# Substitutions in a minibinder against a DUF4242 domain-containing protein

The target is a bacterial DUF4242 domain-containing protein.

Target sequence: MQVYMVERSLKGIQMNDLAAAQKRAISTGVEMTQAGIPVRYIRSTFAPDSGRCMCLFEANDAEQVKKLNETANIPFDNIVPALDLTP

Starting binder sequence: MDIEEVFEEMNEAGGDPEATRRVFKRWYRSLNGEDEDDDDDIDEAVFDAFAANMFAFMLPYFEEWLRS

The two are predicted to dock like this:
């Protein structure tokens, strides 16, 4: 499995909609994994003023991350391989 | 729950960590409207990550709401 970064623009998103989108990302990843497609939401960074959002996922390829986001109905601009540099 | 209700319940919790956690768990379950959450199967680690991220995000807005 590899890390992928999803970039999105969520300008003007309301707080409840952001929270709901995060819940859908987590739940959809669990459901896809249970169905035999390993993919997992890791975390996001979100800049409220600009609406810039960077989400990290773990998956076997970018297509599974794309499928997750489409199934969860969360808009995105691109999906790229990434390294999760944690302290 | 809408965000004003969350803020009202957080205010009633008075900074108590356990009461605040119960507010966020109710909020988590209510998100996406018509979903029936499995109360018996909430992954505590998943929920803890959700709660921590959302609390950090909400705090300045909650403080502004308190002043209104």
């Amino acid at each position: 499995m590899q890390v992928y970064m999803v970039e999105r623009s969520l300008k003007g998103i309301q707080m409840n909609d952001l929270a709901a989108a995060q819940k859908r990302a987590i739940s959809t990843g669990v459901e896809m994994t249970q169905a035999g497609i390993p993919v997992r939401y890791i975390r996001s960074t979100f800049a409220p003023d600009s609406g810039r959002c960077m989400c990290l996922f773990e998956a076997n390829d970018a297509e599974q991350v794309k499928k997750l986001n489409e199934t969860a109905n969360i808009p995105f601009d691109n999906i790229v391989p990434a390294l999760d540099l944690t302290p | 729950m809408d965000i004003e209700e969350v803020f009202e319940e957080m205010n009633e919790a008075g900074g108590d960590p356990e009461a605040t956690r119960r507010v966020f768990k109710r909020w988590y379950r209510s998100l996406n409207g018509e979903d029936e959450d499995d109360d018996d199967d909430i992954d505590e680690a998943v929920f803890d990550a959700f709660a921590a991220n959302m609390f950090a995000f909400m705090l300045p807005y909650f403080e502004e709401w308190l002043r209104s």

All structures and outcomes described here are computational predictions, not experimental measurements.

## Step 1

The starting binder, the first reference, receives Asp2Gln, Tyr28Met and Leu31Glu. Its Asp2 grazes target Asn16, while its Tyr28 and Leu31 each contact target Lys23 and form a backbone hydrogen bond to it. Leu31 also covers target Ala19 and Ala20.

The variant shows a large loss in predicted affinity and is dropped. No reliable pose emerges, possibly because glutamate brings a charge onto the nonpolar alanines, although the substitutions cannot be separated.

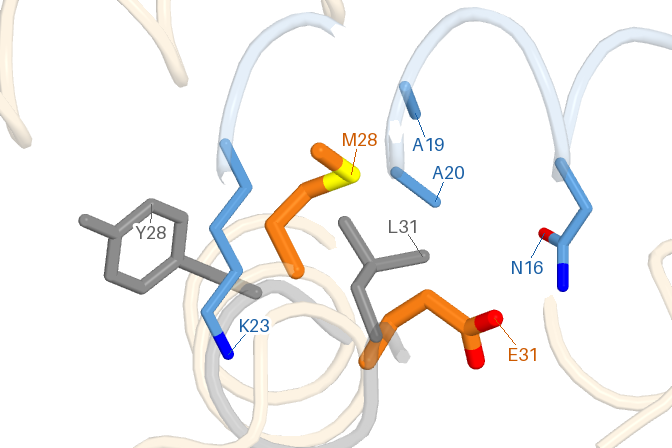
Leu31Glu and Tyr28Met laid onto the reference pose near target Ala19, Ala20 and Lys23, with old side chains gray, new ones orange and target residues blue. These views use one predicted model apiece and draw its polar contacts as dashes; the text counts only contacts that most of the models share.

## Step 2

Met1Gln, Tyr28Trp and Phe50Trp replace residues that contact target Asn16, Lys23 and Ala19, respectively.

Predicted binding improves, and the variant becomes the reference. Gln1 keeps a backbone hydrogen bond to target Asn16, and Trp28 holds target Lys23 while reaching Ile26. Trp50 lies against target Gln22 and hydrogen-bonds to it. Tryptophan offers a broader ring and a donor that phenylalanine lacks, which may outweigh binder Trp27's lost packing against target Asn16.

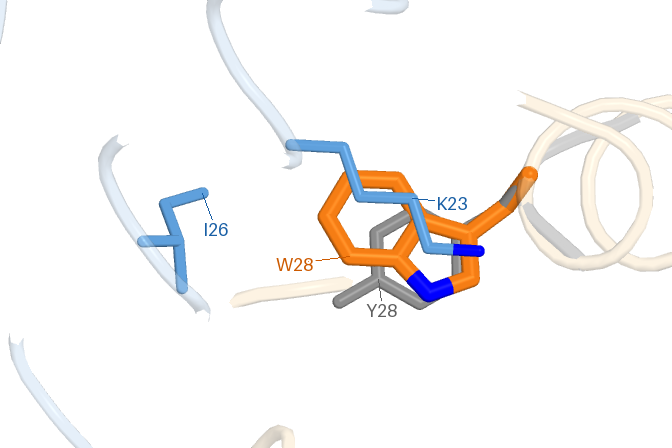
Tyr28Trp with target Lys23 and Ile26.

## Step 3

This step combines Asn32Asp, Ala49Gln, Phe57Met and Met58Ile. Asn32 hydrogen-bonds to target Arg24 and the Ala20 backbone, whereas Ala49 has no stable contact. Phe57 and Met58 rest on target Met15, and Phe57 also on target Pro48.

The substitutions appear to leave predicted affinity higher, giving a new reference. Gln49 hydrogen-bonds to the backbone of target Ile42, Met57 contacts target Met15 and Leu18, and Ile58 stays on Met15. Binder Trp50 moves its hydrogen bond to the target Ala19 backbone and gains target Lys23 and Ile26, while binder Trp28 releases Ile26. Glutamine's reach and this repacking plausibly offset the contacts that Asp32 gives up.

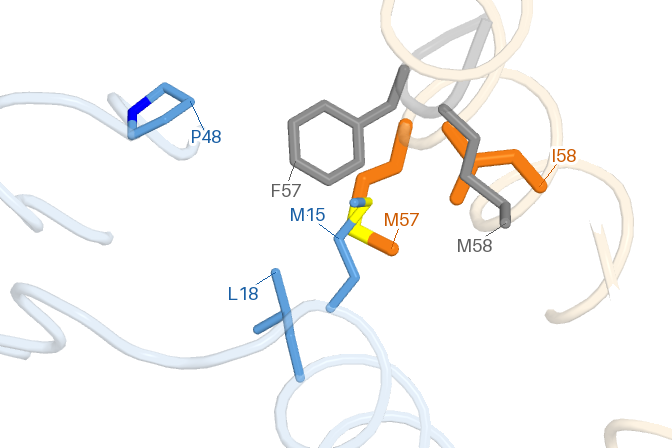
Phe57Met and Met58Ile with target Met15, Leu18 and Pro48.

## Step 4

The substitutions are Glu34Leu, Asn53Ser, Met57Arg and Ile58Leu. Glu34 touches target Arg24, and Asn53 contacts and hydrogen-bonds to target Gln22. Met57 and Ile58 cover target Met15, with Met57 extending to target Leu18.

With these changes, predicted binding falls sharply, and the reference stands. Ser53 keeps only the hydrogen bond, Leu58 retains Met15, and Leu34 merely brushes target Lys23. Arg57 hardly reaches target Leu18 and Ser44, suggesting that a charge suits this hydrophobic patch poorly.

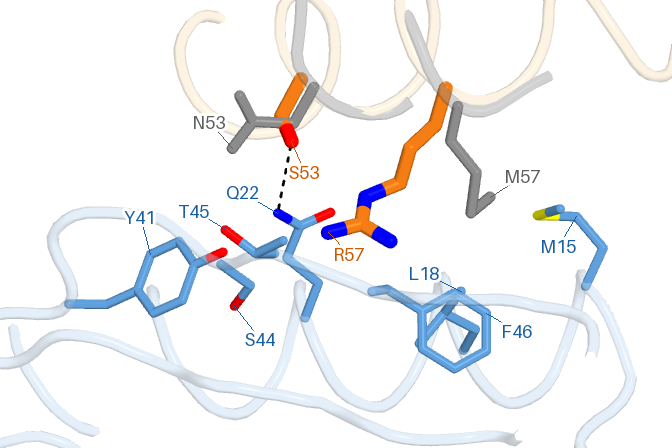
Met57Arg and Asn53Ser with target Met15, Leu18, Gln22 and Ser44.

## Step 5

Asp32His and Asp35Asn alter loop residues without lasting contacts, while Val46Ile and Tyr61Ser alter residues resting on target Ile26 and Met15, respectively.

The result is a large predicted affinity loss, and the variant is discarded. The binder docks differently, with His32 on target Lys23, Ile46 on target Arg24 and Asn73, and Ser61 hydrogen-bonded to the target Ala35 backbone. Removing the aromatic ring from Met15 may undermine the original pose.

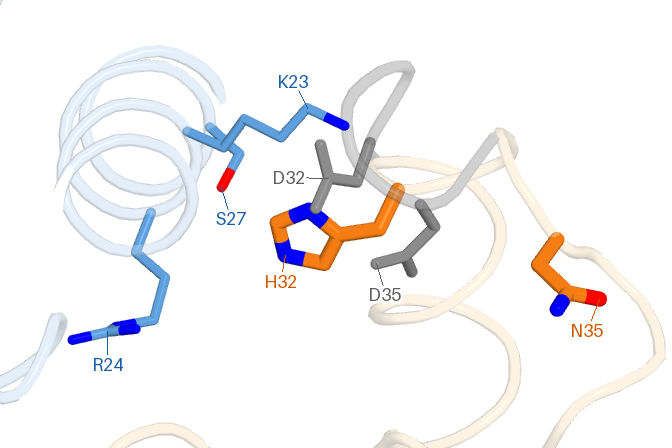
Asp32His and Asp35Asn near target Lys23, Arg24 and Ser27, with the old binder laid onto the new pose.

## Step 6

Gln1His is paired with Arg29Ala. Gln1 makes a backbone hydrogen bond to target Asn16, and Arg29 lightly touches target Lys23.

Modelled binding is reduced, so neither is kept. His1 preserves the bond, Ala29 has no persistent contact, and binder Leu31 gains a backbone hydrogen bond to target Lys23. These contacts do not explain the loss.

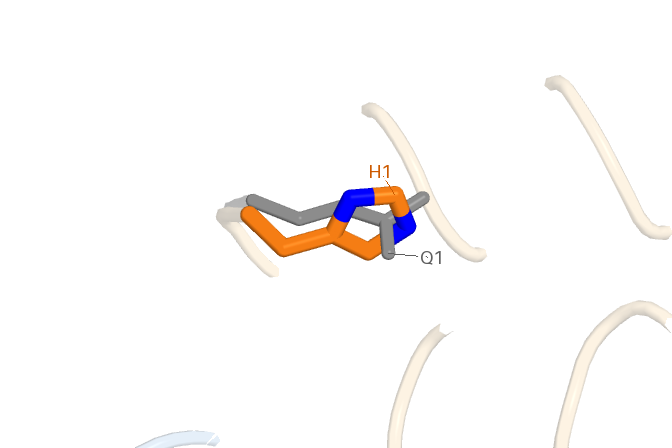
Gln1His, with no target residue near enough to draw.

## Step 7

Asp2Ser changes a residue that grazes target Asn16, and Phe55Glu one with no stable target contact.

Predicted affinity seems to stay about where it was, and the reference is retained. Ser2 still grazes Asn16, Glu55 finds no partner, and binder Gln49 gains target Ile26. Both substituted positions probably contribute little to the interface.

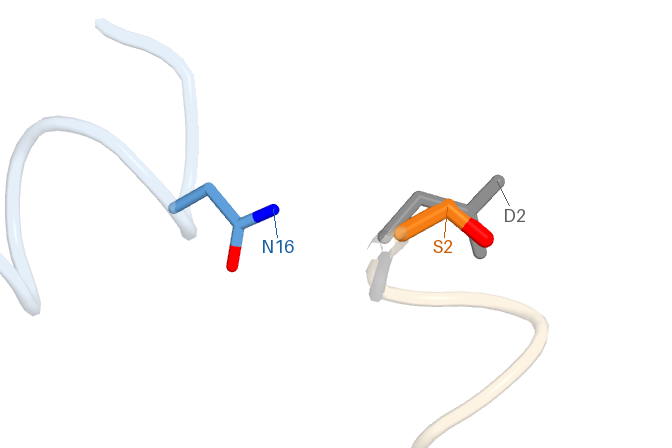
Asp2Ser beside target Asn16.

## Step 8

Leu31Ile and Asp32Glu change adjacent loop residues. Leu31 covers target Asn16, Ala19 and Ala20, while Asp32 has no steady partner.

When both are made, computed binding goes down, and the pair is dropped. Ile31 keeps the alanines but trades Asn16 for target Lys23, which Glu32 also touches. Isoleucine branches closer to the backbone than leucine and may fit this surface less well.

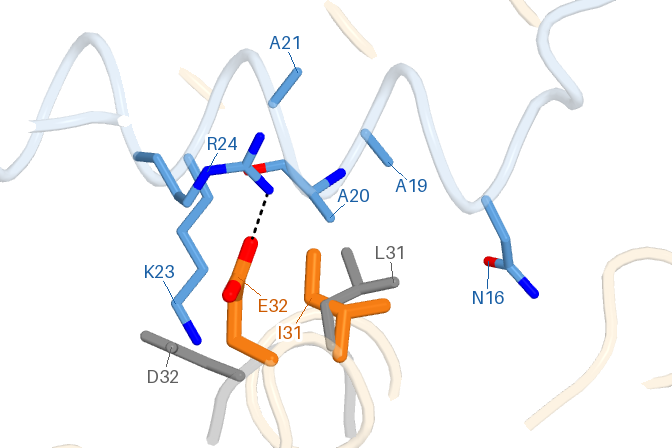
Leu31Ile and Asp32Glu with target Asn16, Ala19, Ala20 and Lys23.

## Step 9

This step makes Trp28Tyr, Gln49Ala, Trp50Phe and Ala56Asp. Trp28 holds target Lys23, Gln49 bonds to target Ile42, and Trp50 engages target Ala19, Gln22, Lys23 and Ile26. Ala56 has no lasting contact.

Predicted affinity suffers a large loss, leaving the reference in place. The variant cannot be positioned confidently. Ala49 and Phe50 lack side-chain donors for the target backbone, a plausible cause, though Asp56 could also weaken the binder's helix.

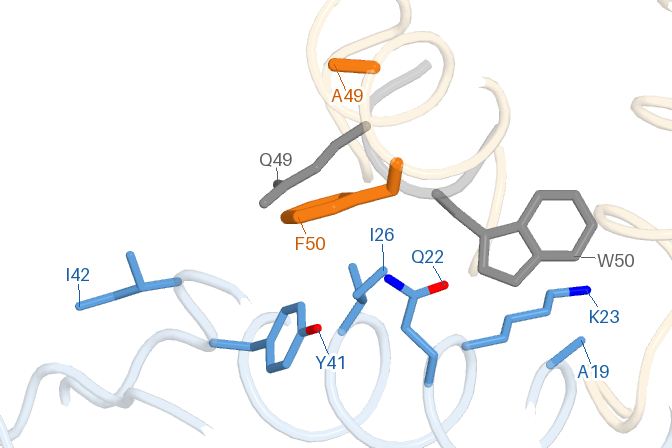
Trp50Phe and Gln49Ala with target Ala19, Gln22, Lys23, Ile26 and Ile42.

## Step 10

Ile3Asn, Arg29Asp, Leu31Ala and Ile58Asn come together. Both isoleucines contact target Met15, Arg29 skims target Lys23, and Leu31 covers target Asn16, Ala19 and Ala20.

Expected binding is greatly reduced, and nothing is carried forward. No dependable pose is found. Polar asparagines beside Met15 and a shorter residue 31 probably remove much of the hydrophobic contact.

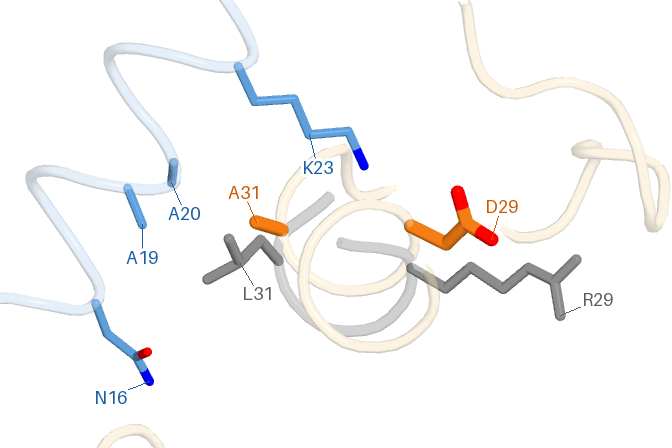
Leu31Ala and Arg29Asp laid onto the reference pose near target Asn16, Ala19, Ala20 and Lys23.

## Step 11

The substitutions are Phe7Met, Asn53Tyr, Met57Gly and Ile58Leu. Asn53 hydrogen-bonds to target Gln22. Phe7 grazes target Met15, Ile58 rests on it, and Met57 covers both it and target Leu18.

This set appears to lower predicted affinity and is not retained. Tyr53 contacts target Gln22, Ile26 and Tyr41 and bonds to the Ile42 backbone, while binder Gln49 loses its bond there. Leu58 adds target Ala19, but binder Ile3, Met7 and Gly57 no longer pack against Met15. Thinner cover on that methionine may outweigh the added contacts.

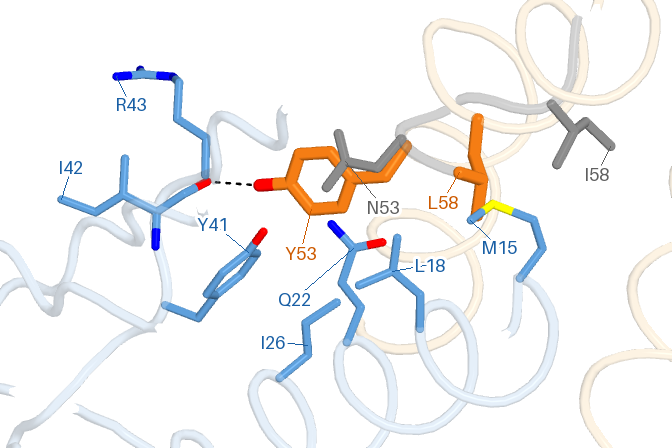
Asn53Tyr and Ile58Leu with target Met15, Gln22, Ile26, Tyr41 and Ile42.

## Step 12

This variant carries Asp2His, Phe7Trp, Trp50Leu and Met54His. Asp2 and Phe7 brush target Asn16 and Met15, respectively. Trp50 and Met54 share target Ala19 and Gln22, and Trp50 also meets target Lys23 and Ile26.

With these substitutions, modelled binding drops steeply, and the reference stands. No pose is convincing. Leucine cannot supply tryptophan's hydrogen bond, and the more polar His54 may pack poorly, but neither effect is isolated.

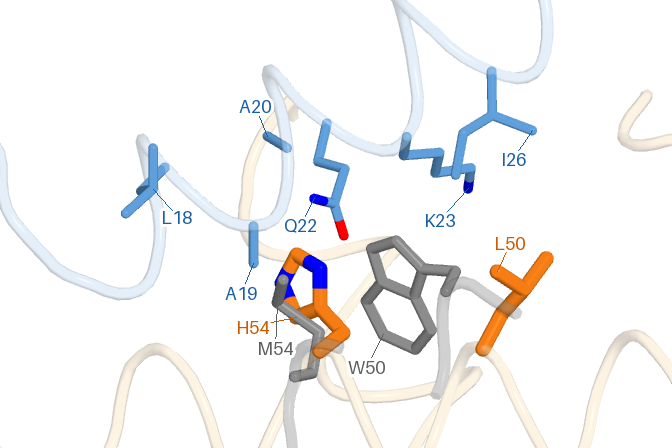
Trp50Leu and Met54His laid onto the reference pose near target Ala19, Gln22, Lys23 and Ile26.

## Step 13

Ile3Met replaces a residue lying on target Met15, and Leu31Ala one covering target Asn16, Ala19 and Ala20.

The pair gives a large loss in predicted affinity and is discarded. Met3 keeps Met15 and adds Asn16, whereas Ala31 retains only Ala20. Lost leucine packing is the likelier cause, consistent with the decline in every variant replacing Leu31.

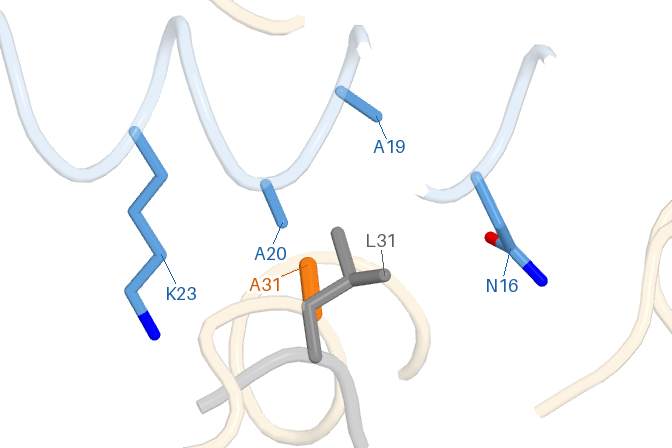
Leu31Ala with target Asn16, Ala19, Ala20 and Lys23.

## Step 14

Gln1Met, Asp2Ser and Trp28Phe are combined. Gln1 bonds to target Asn16, which Asp2 grazes, and Trp28 lies against target Lys23 with a backbone hydrogen bond.

Predicted binding is much reduced, and the variant is dropped. The pose changes, leaving none of the new residues in steady contact. Since the starting binder has Met1 and step 7 tolerates Ser2, the smaller ring at position 28 is the main suspect.

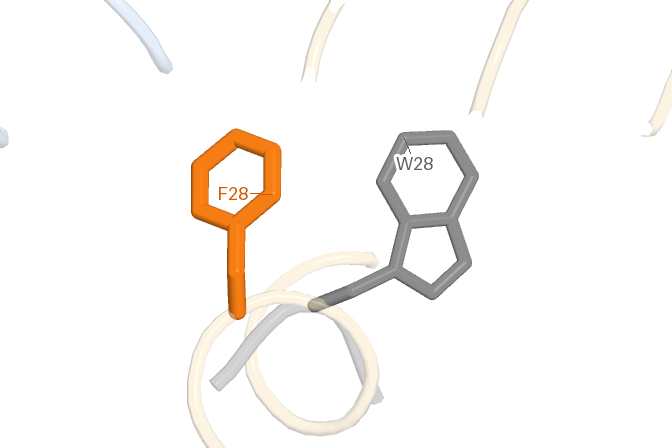
Trp28Phe, with the old binder laid onto the new pose and no target residue near enough to draw.

## Step 15

Val46Ala shortens a side chain resting on target Ile26, and Ala56Val enlarges one without stable target contact.

Predicted affinity appears higher, and this variant becomes the reference. Ala46 only skims Ile26, and Val56 remains unengaged. Binder Gln49 now packs against Ile26, while binder Trp50 leaves it. The smaller residue 46 may let Gln49 settle closer, but the contacts do not clearly explain the gain.

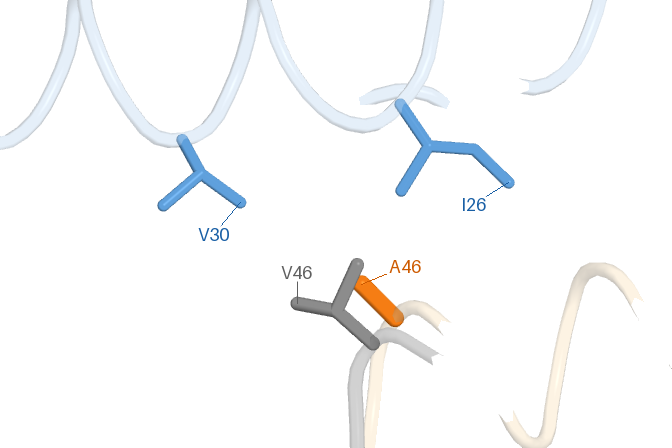
Val46Ala with target Ile26 and Val30.

## Step 16

Glu36Pro and Ala51Ser change a loop residue and a helix residue, neither in lasting contact with the target.

With both in place, computed binding stays about level, and the reference is kept. Neither new residue engages the target, which probably accounts for the tolerance.

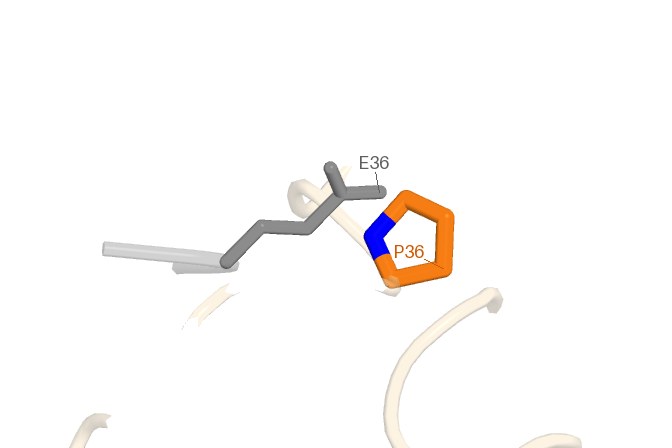
Glu36Pro, with the old binder laid onto the new pose and no target residue near enough to draw.

## Final design

The best design is the step 15 variant, which accumulates the substitutions of steps 2, 3 and 15. Its predicted binding is far better than the starting binder's, and its interface is modelled with confidence.

Final sequence: QDIEEVFEEMNEAGGDPEATRRVFKRWWRSLDGEDEDDDDDIDEAAFDQWAANMFVMILPYFEEWLRS

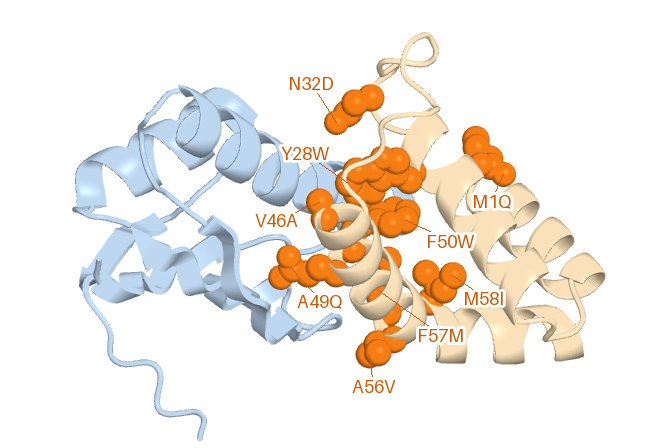
The final complex, with the target pale blue, the binder pale orange and side chains that differ from the start as orange spheres.

## What the predictions favor

The predictions favor hydrophobic cover along the target helix, although no substitution is tested alone. Binder Ile3, Met57, Ile58 and Tyr61 surround target Met15. Binder Leu31 covers target Ala19 and Ala20, and binder Trp27 and Met54 also meet Ala19. Tryptophan is preferred at binder positions 28 and 50, where broad rings lie against target Lys23.

Polar contacts complete the interface. Binder Gln49 and Trp50 hydrogen-bond to the target backbone at Ile42 and Ala19, respectively. Binder Gln1 and Trp27 bond to target Asn16, and binder Asn53 to target Gln22. In the final model, binder Asp32 forms a salt bridge with target Arg24, and alanine suffices at binder position 46.

The predictions disfavor variants that replace Leu31, shrink Trp28 or Trp50, or put charged, small polar or glycine residues into the cluster around target Met15.